The target was an Imm-5-like domain-containing protein from Anaerotignum. Its binding site combined a helical face with loops from both ends of the chain, and a 71-residue minibinder met it with a sheet, a helix and adjoining loops.

Target sequence: MAKLRKTLGSPTEPAVVALMEGMEGKSKETLTTWAMAYVTEKYLPLVAETPLFAELLEKTKDCMVSSLPLKEWKGLLSEARKASAAEKEPVREAAARAIVTACGTWQTPTNALGFCFYGAAAMAYHQAGTAETKETYDMLATKELEQILASLMQVKTAPDEQAAKLQWNC

Starting binder sequence: HTLTLSRDDAFEILRRYLSPATIEFIREHLADDEDNDGKQFSFPAFVDGEVVGWFDIVFRPDGATLDFDPA

Modelled complex:
């Protein structure tokens, strides 16, 4: 049996191209706030029994307003990244990786795209289980990417907002 | 699969999958961090215009960890 992918979706599909376009012009503050809100609503419930990921989300908010030292936050981010890679269930691993990547947007704004592919995998495996076809997973991943896009399209950009430096390698 | 490598060895691998512009972007981001500890990047990997997988890359002052998820 083939090993399940940790990410689903294609960087060339229309929803992802639209996500890239929609992220242009937004600050790292805007992208990080949006990404964290999305993963809190959609993916945190999938790993709720592990307090570390909720703690990371709260401490990232603290770091963003300078109420937590950067070095302390980087340590927590590193701990959470290791924990996400150690998750044994495919849904839990993908959801945790999405959360960690979303929080990492504060350090590396271009990661705002990366969480989307982990999130698509989390929702596909959550909805259909882990024994479905590639065609089923591709369809479910596209549906989740479209929901992420719809969420991004509701985000407002301030007129004086400083755009984050972004690179998609696409 | 996860590999822990020197920065030079990590960039040698990454150049095969990431564009020169992406490599320069990574280098610029690393230069902005005094200790470069825990800088994470997440990128799709392409060969000949086709996605071949996904990299999660963590840089440290003394090296890098590459985590590759094949398509």
């Amino acid at each position: 049996m083939a090993k399940l992918r940790k990410t689903l979706g294609s960087p060339t599909e229309p929803a992802v191209v639209a996500l890239m376009e929609g992220m242009e012009g937004k600050s790292k503050e805007t992208l990080t706030t949006w990404a964290m809100a999305y993963v809190t609503e959609k993916y945190l419930p999938l790993v709720a029994e592990t307090p570390l990921f909720a703690e990371l989300l709260e401490k990232t908010k603290d770091c963003m307003v300078s109420s937590l030292p950067l070095k302390e936050w980087k340590g927590l981010l590193s701990e959470a990244r290791k924990a996400s890679a150690a998750e044994k269930e495919p849904v839990r691993e993908a959801a945790a990786r999405a959360i960690v990547t979303a929080c990492g947007t504060w350090q590396t704004p271009t990661n705002a795209l990366g969480f989307c592919f982990y999130g698509a995998a989390a929702m596909a495996y959550h909805q259909a289980g882990t024994a479905e076809t590639k065609e089923t997973y591709d369809m479910l991943a596209t549906k989740e990417l479209e929901q992420i896009l719809a969420s991004l399209m509701q985000v407002k950009t301030a007129p004086d907002e400083q755009a984050a430096k972004l690179q998609w390698n696409c | 699969h996860t590999l822990t490598l020197s920065r030079d060895d990590a960039f040698e691998i990454l150049r095969r999958y990431l564009s020169p512009a992406t490599i320069e972007f990574i280098r610029e981001h690393l230069a902005d961090d005094e200790d470069n500890d825990g800088k994470q990047f997440s990128f799709p990997a392409f060969v000949d215009g086709e996605v071949v997988g996904w990299f999660d890359i963590v840089f440290r002052p003394d090296g890098a960890t590459l985590d590759f998820d094949p398509a």

All structures and binding outcomes here were computed, and none was measured. Each step was compared with the reference, meaning the best design up to that point.

## Step 1: Leu18 and Phe46

Swapping Leu18 to His and Phe46 to Tyr in the binder decreased predicted affinity. Leu18, in a loop, had rested against the target's Asn169, and Phe46, on strand 2, against its Pro11 and Cys170. Both swaps added polarity, which may have suited those contacts poorly, but the variant could not be placed reliably and neither swap could be blamed alone. Both were dropped.

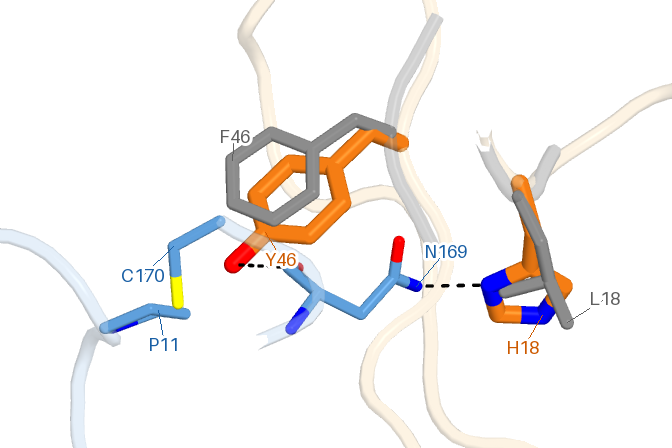
Leu18 to His and Phe46 to Tyr, with old side chains gray, new ones orange, and target Pro11, Asn169 and Cys170 blue. Here and below, any dashes link polar atoms that lie close in one sampled model; the text goes by what most predictions agree on, which may be fewer bonds.

## Step 2: Val51

Predicted affinity was essentially unchanged by Val51 to Lys. Like valine, the lysine on strand 3 lay against the target's Pro11, and it added a hydrogen bond to the backbone of target Gly9. Elsewhere, binder Trp54 reached target Gly114, while binder Asp69 lost a hydrogen bond to target Thr7. These changes may have cancelled out, and the starting design remained the reference.

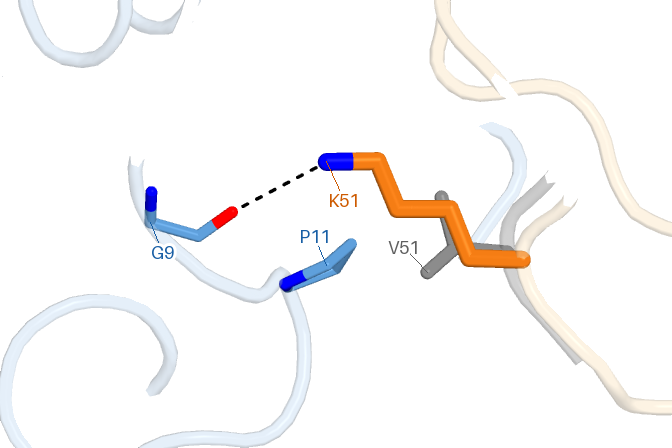
Val51 to Lys, beside target Gly9 and Pro11.

## Step 3: Lys39

Lys39 to Ile produced a large increase in predicted affinity. Both residues leaned on the target's Gln107, and the only other change was a lost salt bridge between binder Asp56 and target Arg97, so the contacts did not explain the gain. Possibly the beta-branched isoleucine steadied strand 2, or removing a positive charge helped at a site rich in lysine and arginine. This variant became the reference.

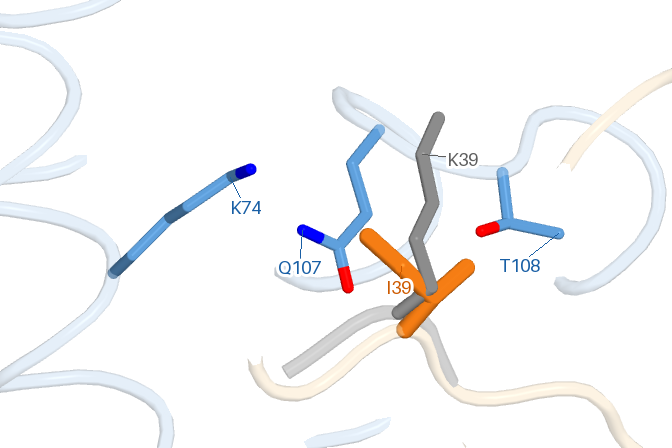
Lys39 to Ile, with target Lys74, Gln107 and Thr108.

## Step 4: Arg60 and Asp69

With Arg60 to Gln and Asp69 to Gly together, predicted affinity decreased. Position 60, on strand 3, had no lasting target contact in either form. Asp69, on strand 4, had lain against the target's Arg5 and Lys6 and hydrogen-bonded to its Lys6 backbone and Thr7, whereas glycine only grazed Lys6. Losing that network seemed the likelier cause, although the swaps were not separated. Neither was kept.

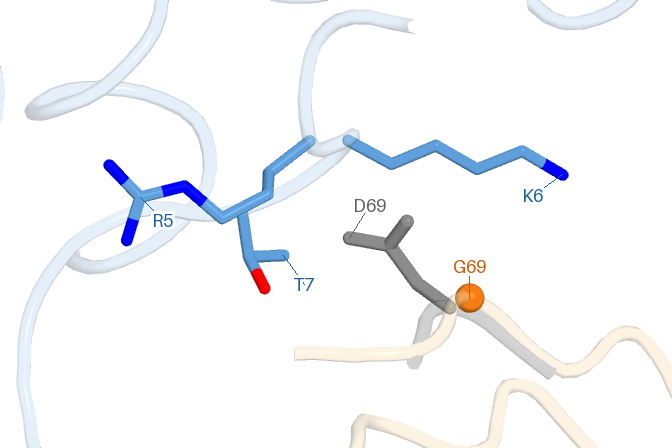
Asp69 to Gly, next to target Arg5, Lys6 and Thr7.

## Step 5: Thr22

Thr22 to Asp, on helix 2, decreased predicted affinity sharply. Threonine had hydrogen-bonded to the target's Gln167 and Asn169, and aspartate kept only the bond to Gln167. Binder Leu18 also lost its contact with Asn169, and backbone hydrogen bonds from binder Ser19 to Asn169 and binder Gln40 to target Asn111 disappeared. A charge probably fitted badly in this close-set, neutral polar cluster. Thr22 stayed.

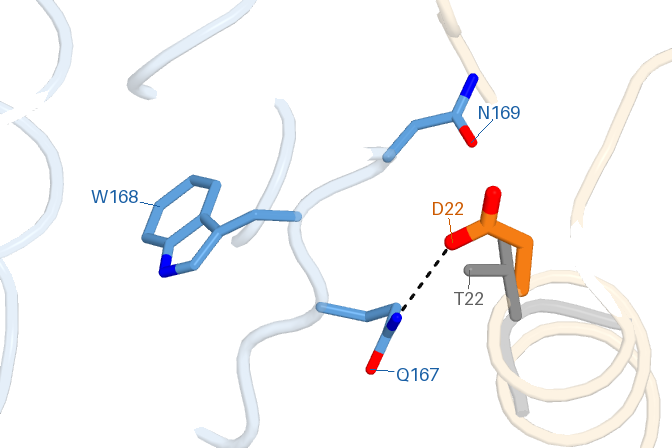
Thr22 to Asp, with target Gln167, Trp168 and Asn169.

## Step 6: Gln40

Gln40 to Ile left predicted affinity about level. This strand 2 position traded hydrogen bonds to the target's Arg81 and Thr101 for packing against its Leu77 and Arg81. Backbone bonds to target Thr108 and Asn111 survived, joined by one to Gln107. The new contacts apparently made up for the old without bettering them, and the reference kept glutamine.

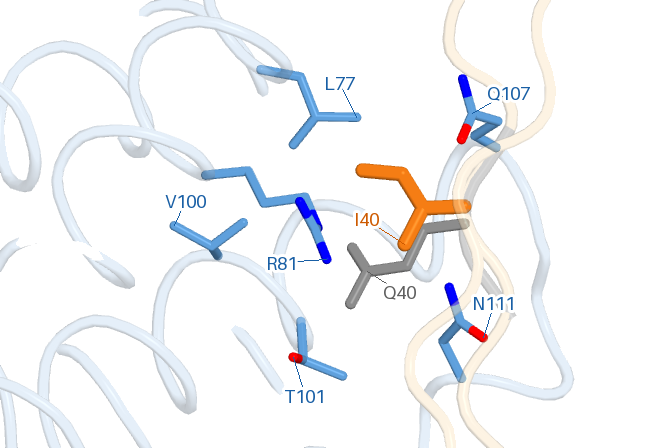
Gln40 to Ile, among target Leu77, Arg81, Val100, Thr101, Gln107 and Asn111.

## Step 7: Asp56

A decrease in predicted affinity followed Asp56 to Pro. The aspartate on strand 3 had hydrogen-bonded to the target's Tyr118, which proline scarcely reached, and binder Phe43 also lost touch with target Trp168. Proline has neither a polar side chain nor a backbone NH, so the cost could have come from the missing bond or a disturbed sheet. The swap was discarded.

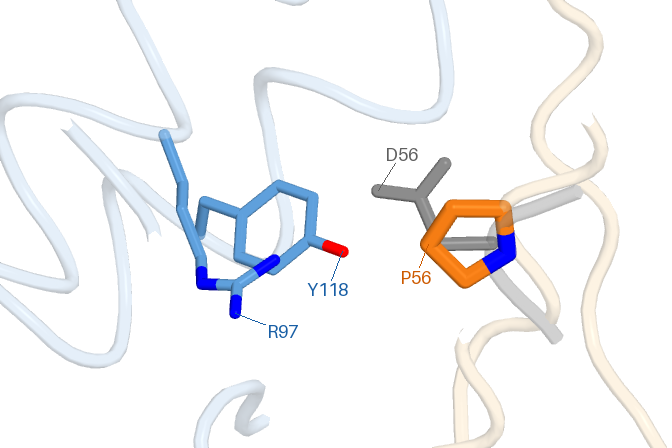
Asp56 to Pro, near target Arg97 and Tyr118.

## Step 8: Phe25 and Asp56

Combining Phe25 to Met with Asp56 to Leu greatly decreased predicted affinity. From helix 2, the phenyl ring had covered the target's Thr110, Lys165, Leu166 and Gln167, while methionine reached only Thr110 and Gln167. Leu56 touched target Arg81 but gave up the hydrogen bond to target Tyr118. Binder Ser19 and Thr22 also loosened their hold on target Asn169. Either swap could have contributed, and neither was carried forward.

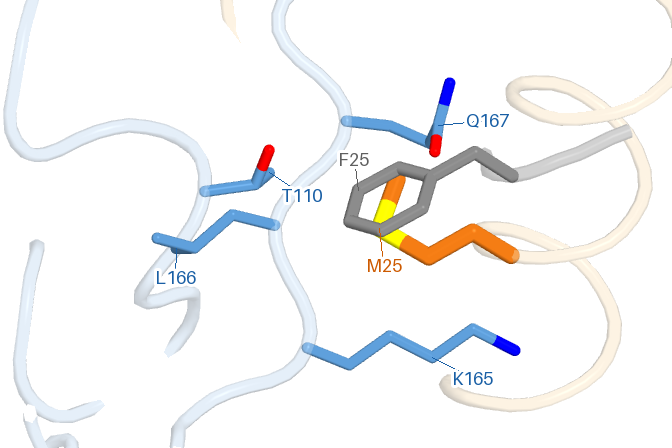
Phe25 to Met, with target Thr110, Lys165, Leu166 and Gln167.

## Step 9: Leu5 and Val51

When Leu5 to Ala was paired with Val51 to Phe, predicted affinity increased substantially. Position 5, on strand 1, made no persistent target contact before or after. Phe51 spread over the target's Ser10 and Pro11, where valine had met only Pro11. Binder His29 gained a hydrogen bond to target Thr108, and binder Trp54 settled against target Leu113 and Gly114. The ring's broader surface was a plausible cause, but Ala5 might have acted through the binder's fold. Both entered the reference.

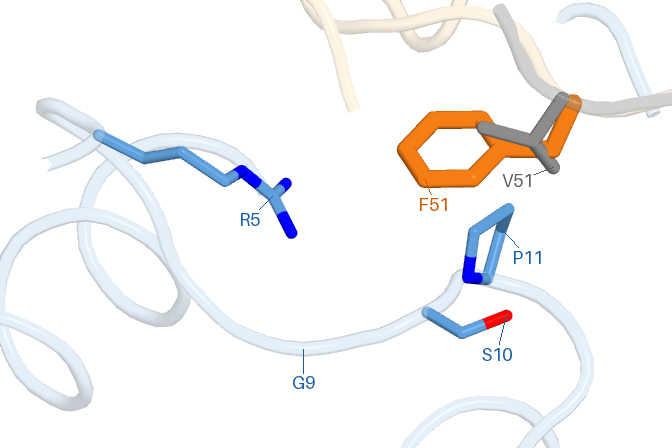
Val51 to Phe, beside target Arg5, Gly9, Ser10 and Pro11.

## Step 10: Gln40

Gln40 to Trp decreased predicted affinity. The indole lay against the target's Arg81, Val100 and Thr101, replacing glutamine's side-chain hydrogen bonds, and binder His29 came away from target Thr108. Isoleucine had shed the same glutamine bonds without penalty, so tryptophan's bulk was the more likely problem. Gln40 was retained.

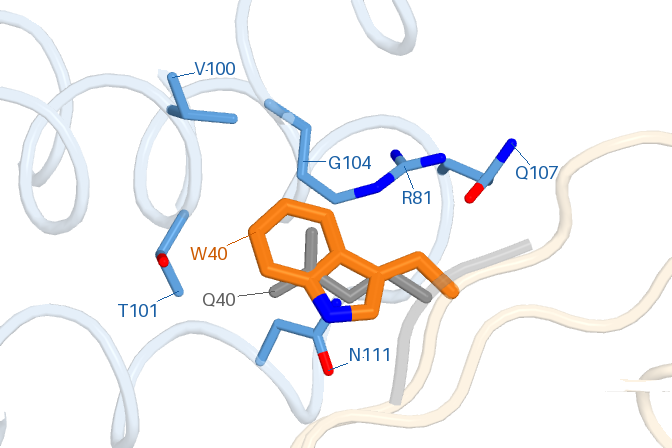
Gln40 to Trp, among target Arg81, Val100, Thr101, Gly104, Gln107 and Asn111.

## Step 11: Asp33

After Asp33 to Pro, predicted affinity decreased. This loop aspartate had formed a salt bridge with the target's Lys74, whereas proline found no stable partner. Binder Glu34 picked up contacts with target Leu70 and Lys74, but on helix 2, Phe25 left target Thr110 and His29 lost its bonds to target Gln107 and Thr108. Besides removing a charge, proline may have reshaped the loop and shifted the helix. The reference stood.

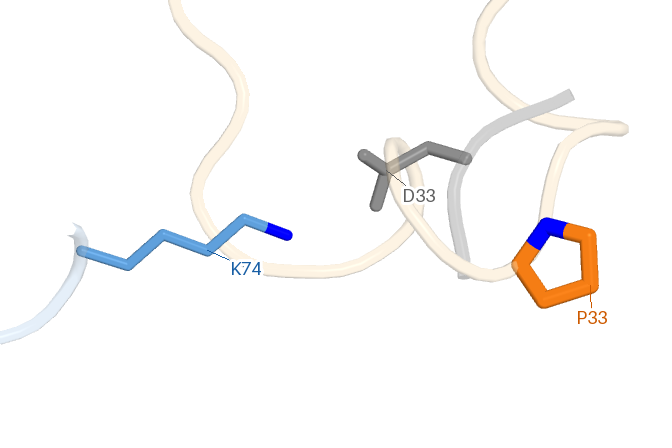
Asp33 to Pro, with target Lys74.

## Step 12: Trp54

Trp54 to Leu made little difference to predicted affinity. On strand 3, leucine kept the contacts with the target's Thr7 and Phe117 and exchanged those with its Leu113 and Gly114 for Tyr118. A smaller hydrophobic side chain seemed sufficient for this largely nonpolar patch, but tryptophan remained in the reference.

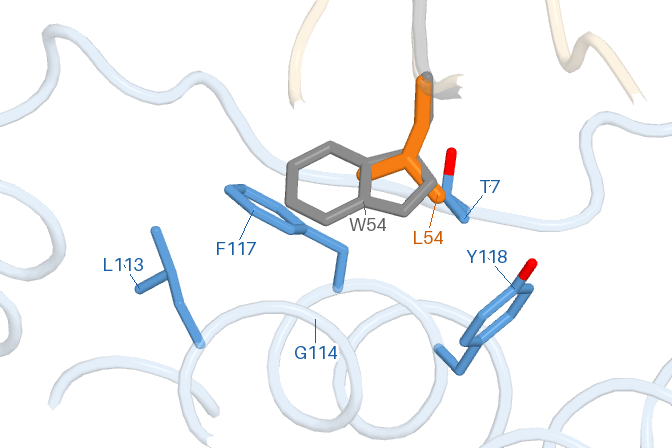
Trp54 to Leu, with target Thr7, Leu113, Gly114, Phe117 and Tyr118.

## Step 13: Arg60

With Arg60 to Ser, predicted affinity held roughly steady. Neither side chain engaged the target consistently, and no other contact changed. This tolerance supported the suspicion that Asp69 to Gly had caused the loss in step 4, though glutamine at position 60 was never tried alone. Arg60 stayed.

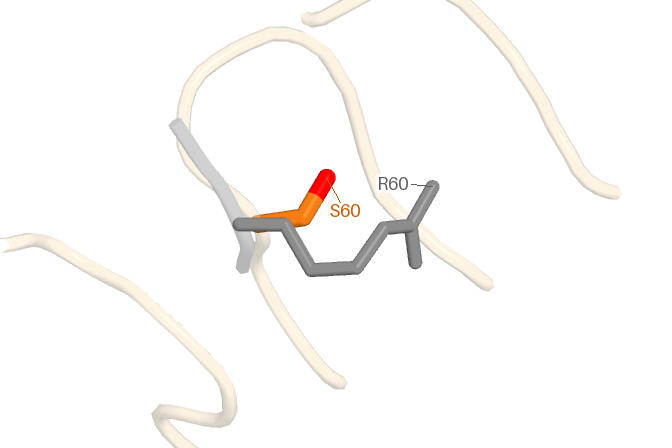
Arg60 to Ser, with no target residue near enough to be drawn.

## Step 14: Asp56

Asp56 to Glu gave about the same predicted affinity as the reference. The longer carboxylate preserved the hydrogen bond to the target's Tyr118 and added a salt bridge to its Arg97. Set beside the proline and leucine variants, this suggested that the tyrosine bond mattered more than the extra ion pair. Aspartate was kept.

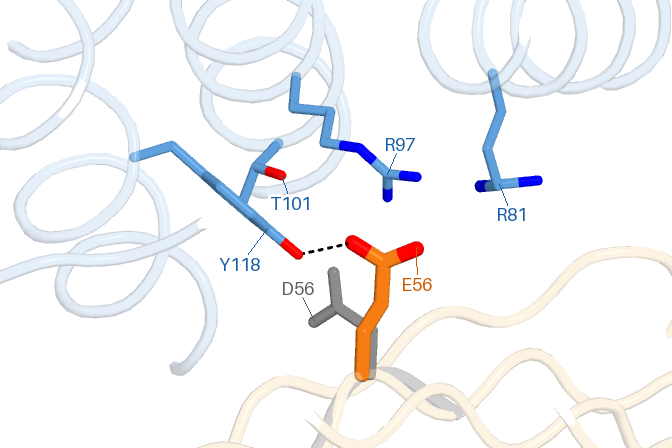
Asp56 to Glu, near target Arg81, Arg97, Thr101 and Tyr118.

## Step 15: Ser42

Ser42 to Val increased predicted affinity. Valine kept serine's backbone hydrogen bond to the target's Asn111 and added contact with its Gly114. Binder Phe43 regained target Trp168 but left Thr110, and binder Gln40 lost bonds to target Arg81 and Thr108. Valine probably suited strand 2 while filling space over the glycine, which has no side chain. The swap was adopted.

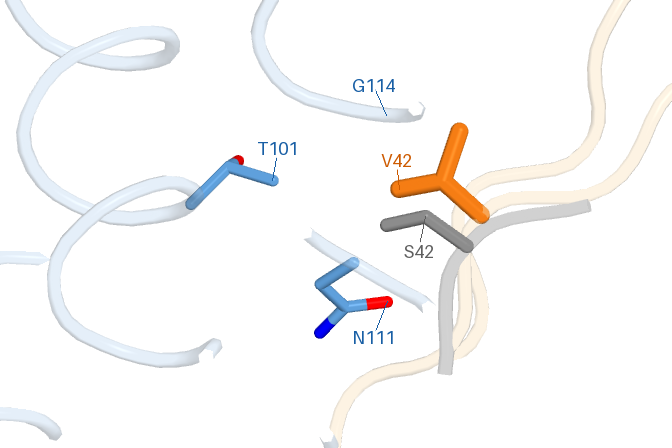
Ser42 to Val, with target Thr101, Asn111 and Gly114.

## The best design and what the target wants

The step 15 variant ranked highest, carrying Leu5 to Ala, Lys39 to Ile, Ser42 to Val and Val51 to Phe. Its predicted affinity was far above that of the start, and its interface was modelled with confidence.

Final binder sequence: HTLTASRDDAFEILRRYLSPATIEFIREHLADDEDNDGIQFVFPAFVDGEFVGWFDIVFRPDGATLDFDPA

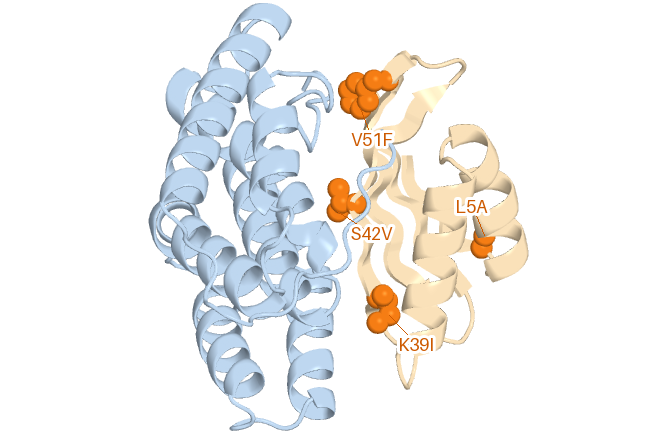
The whole final complex, with the target pale blue, the binder pale orange and side chains that differ from the start as orange spheres.

The predictions favored beta-branched hydrophobic residues on binder strand 2, with Ile39 against target Gln107 and Val42 over target Gly114, alongside backbone hydrogen bonds to target Asn111. They also appeared to favor phenylalanine at binder positions 46 and 51, around target Pro11, and at 25, against the target's Lys165 to Gln167 stretch, although that evidence came from paired swaps. Binder position 54 accepted either tryptophan or leucine, and 40 either glutamine or isoleucine.

Among the binder's polar residues, the predictions favored a neutral Thr22 beside target Asn169, and carboxylates at 33 for target Lys74, at 56 for target Tyr118 and probably at 69 for the target's N-terminal loop. They disfavored aspartate at 22, tryptophan at 40 and proline at 33 or 56.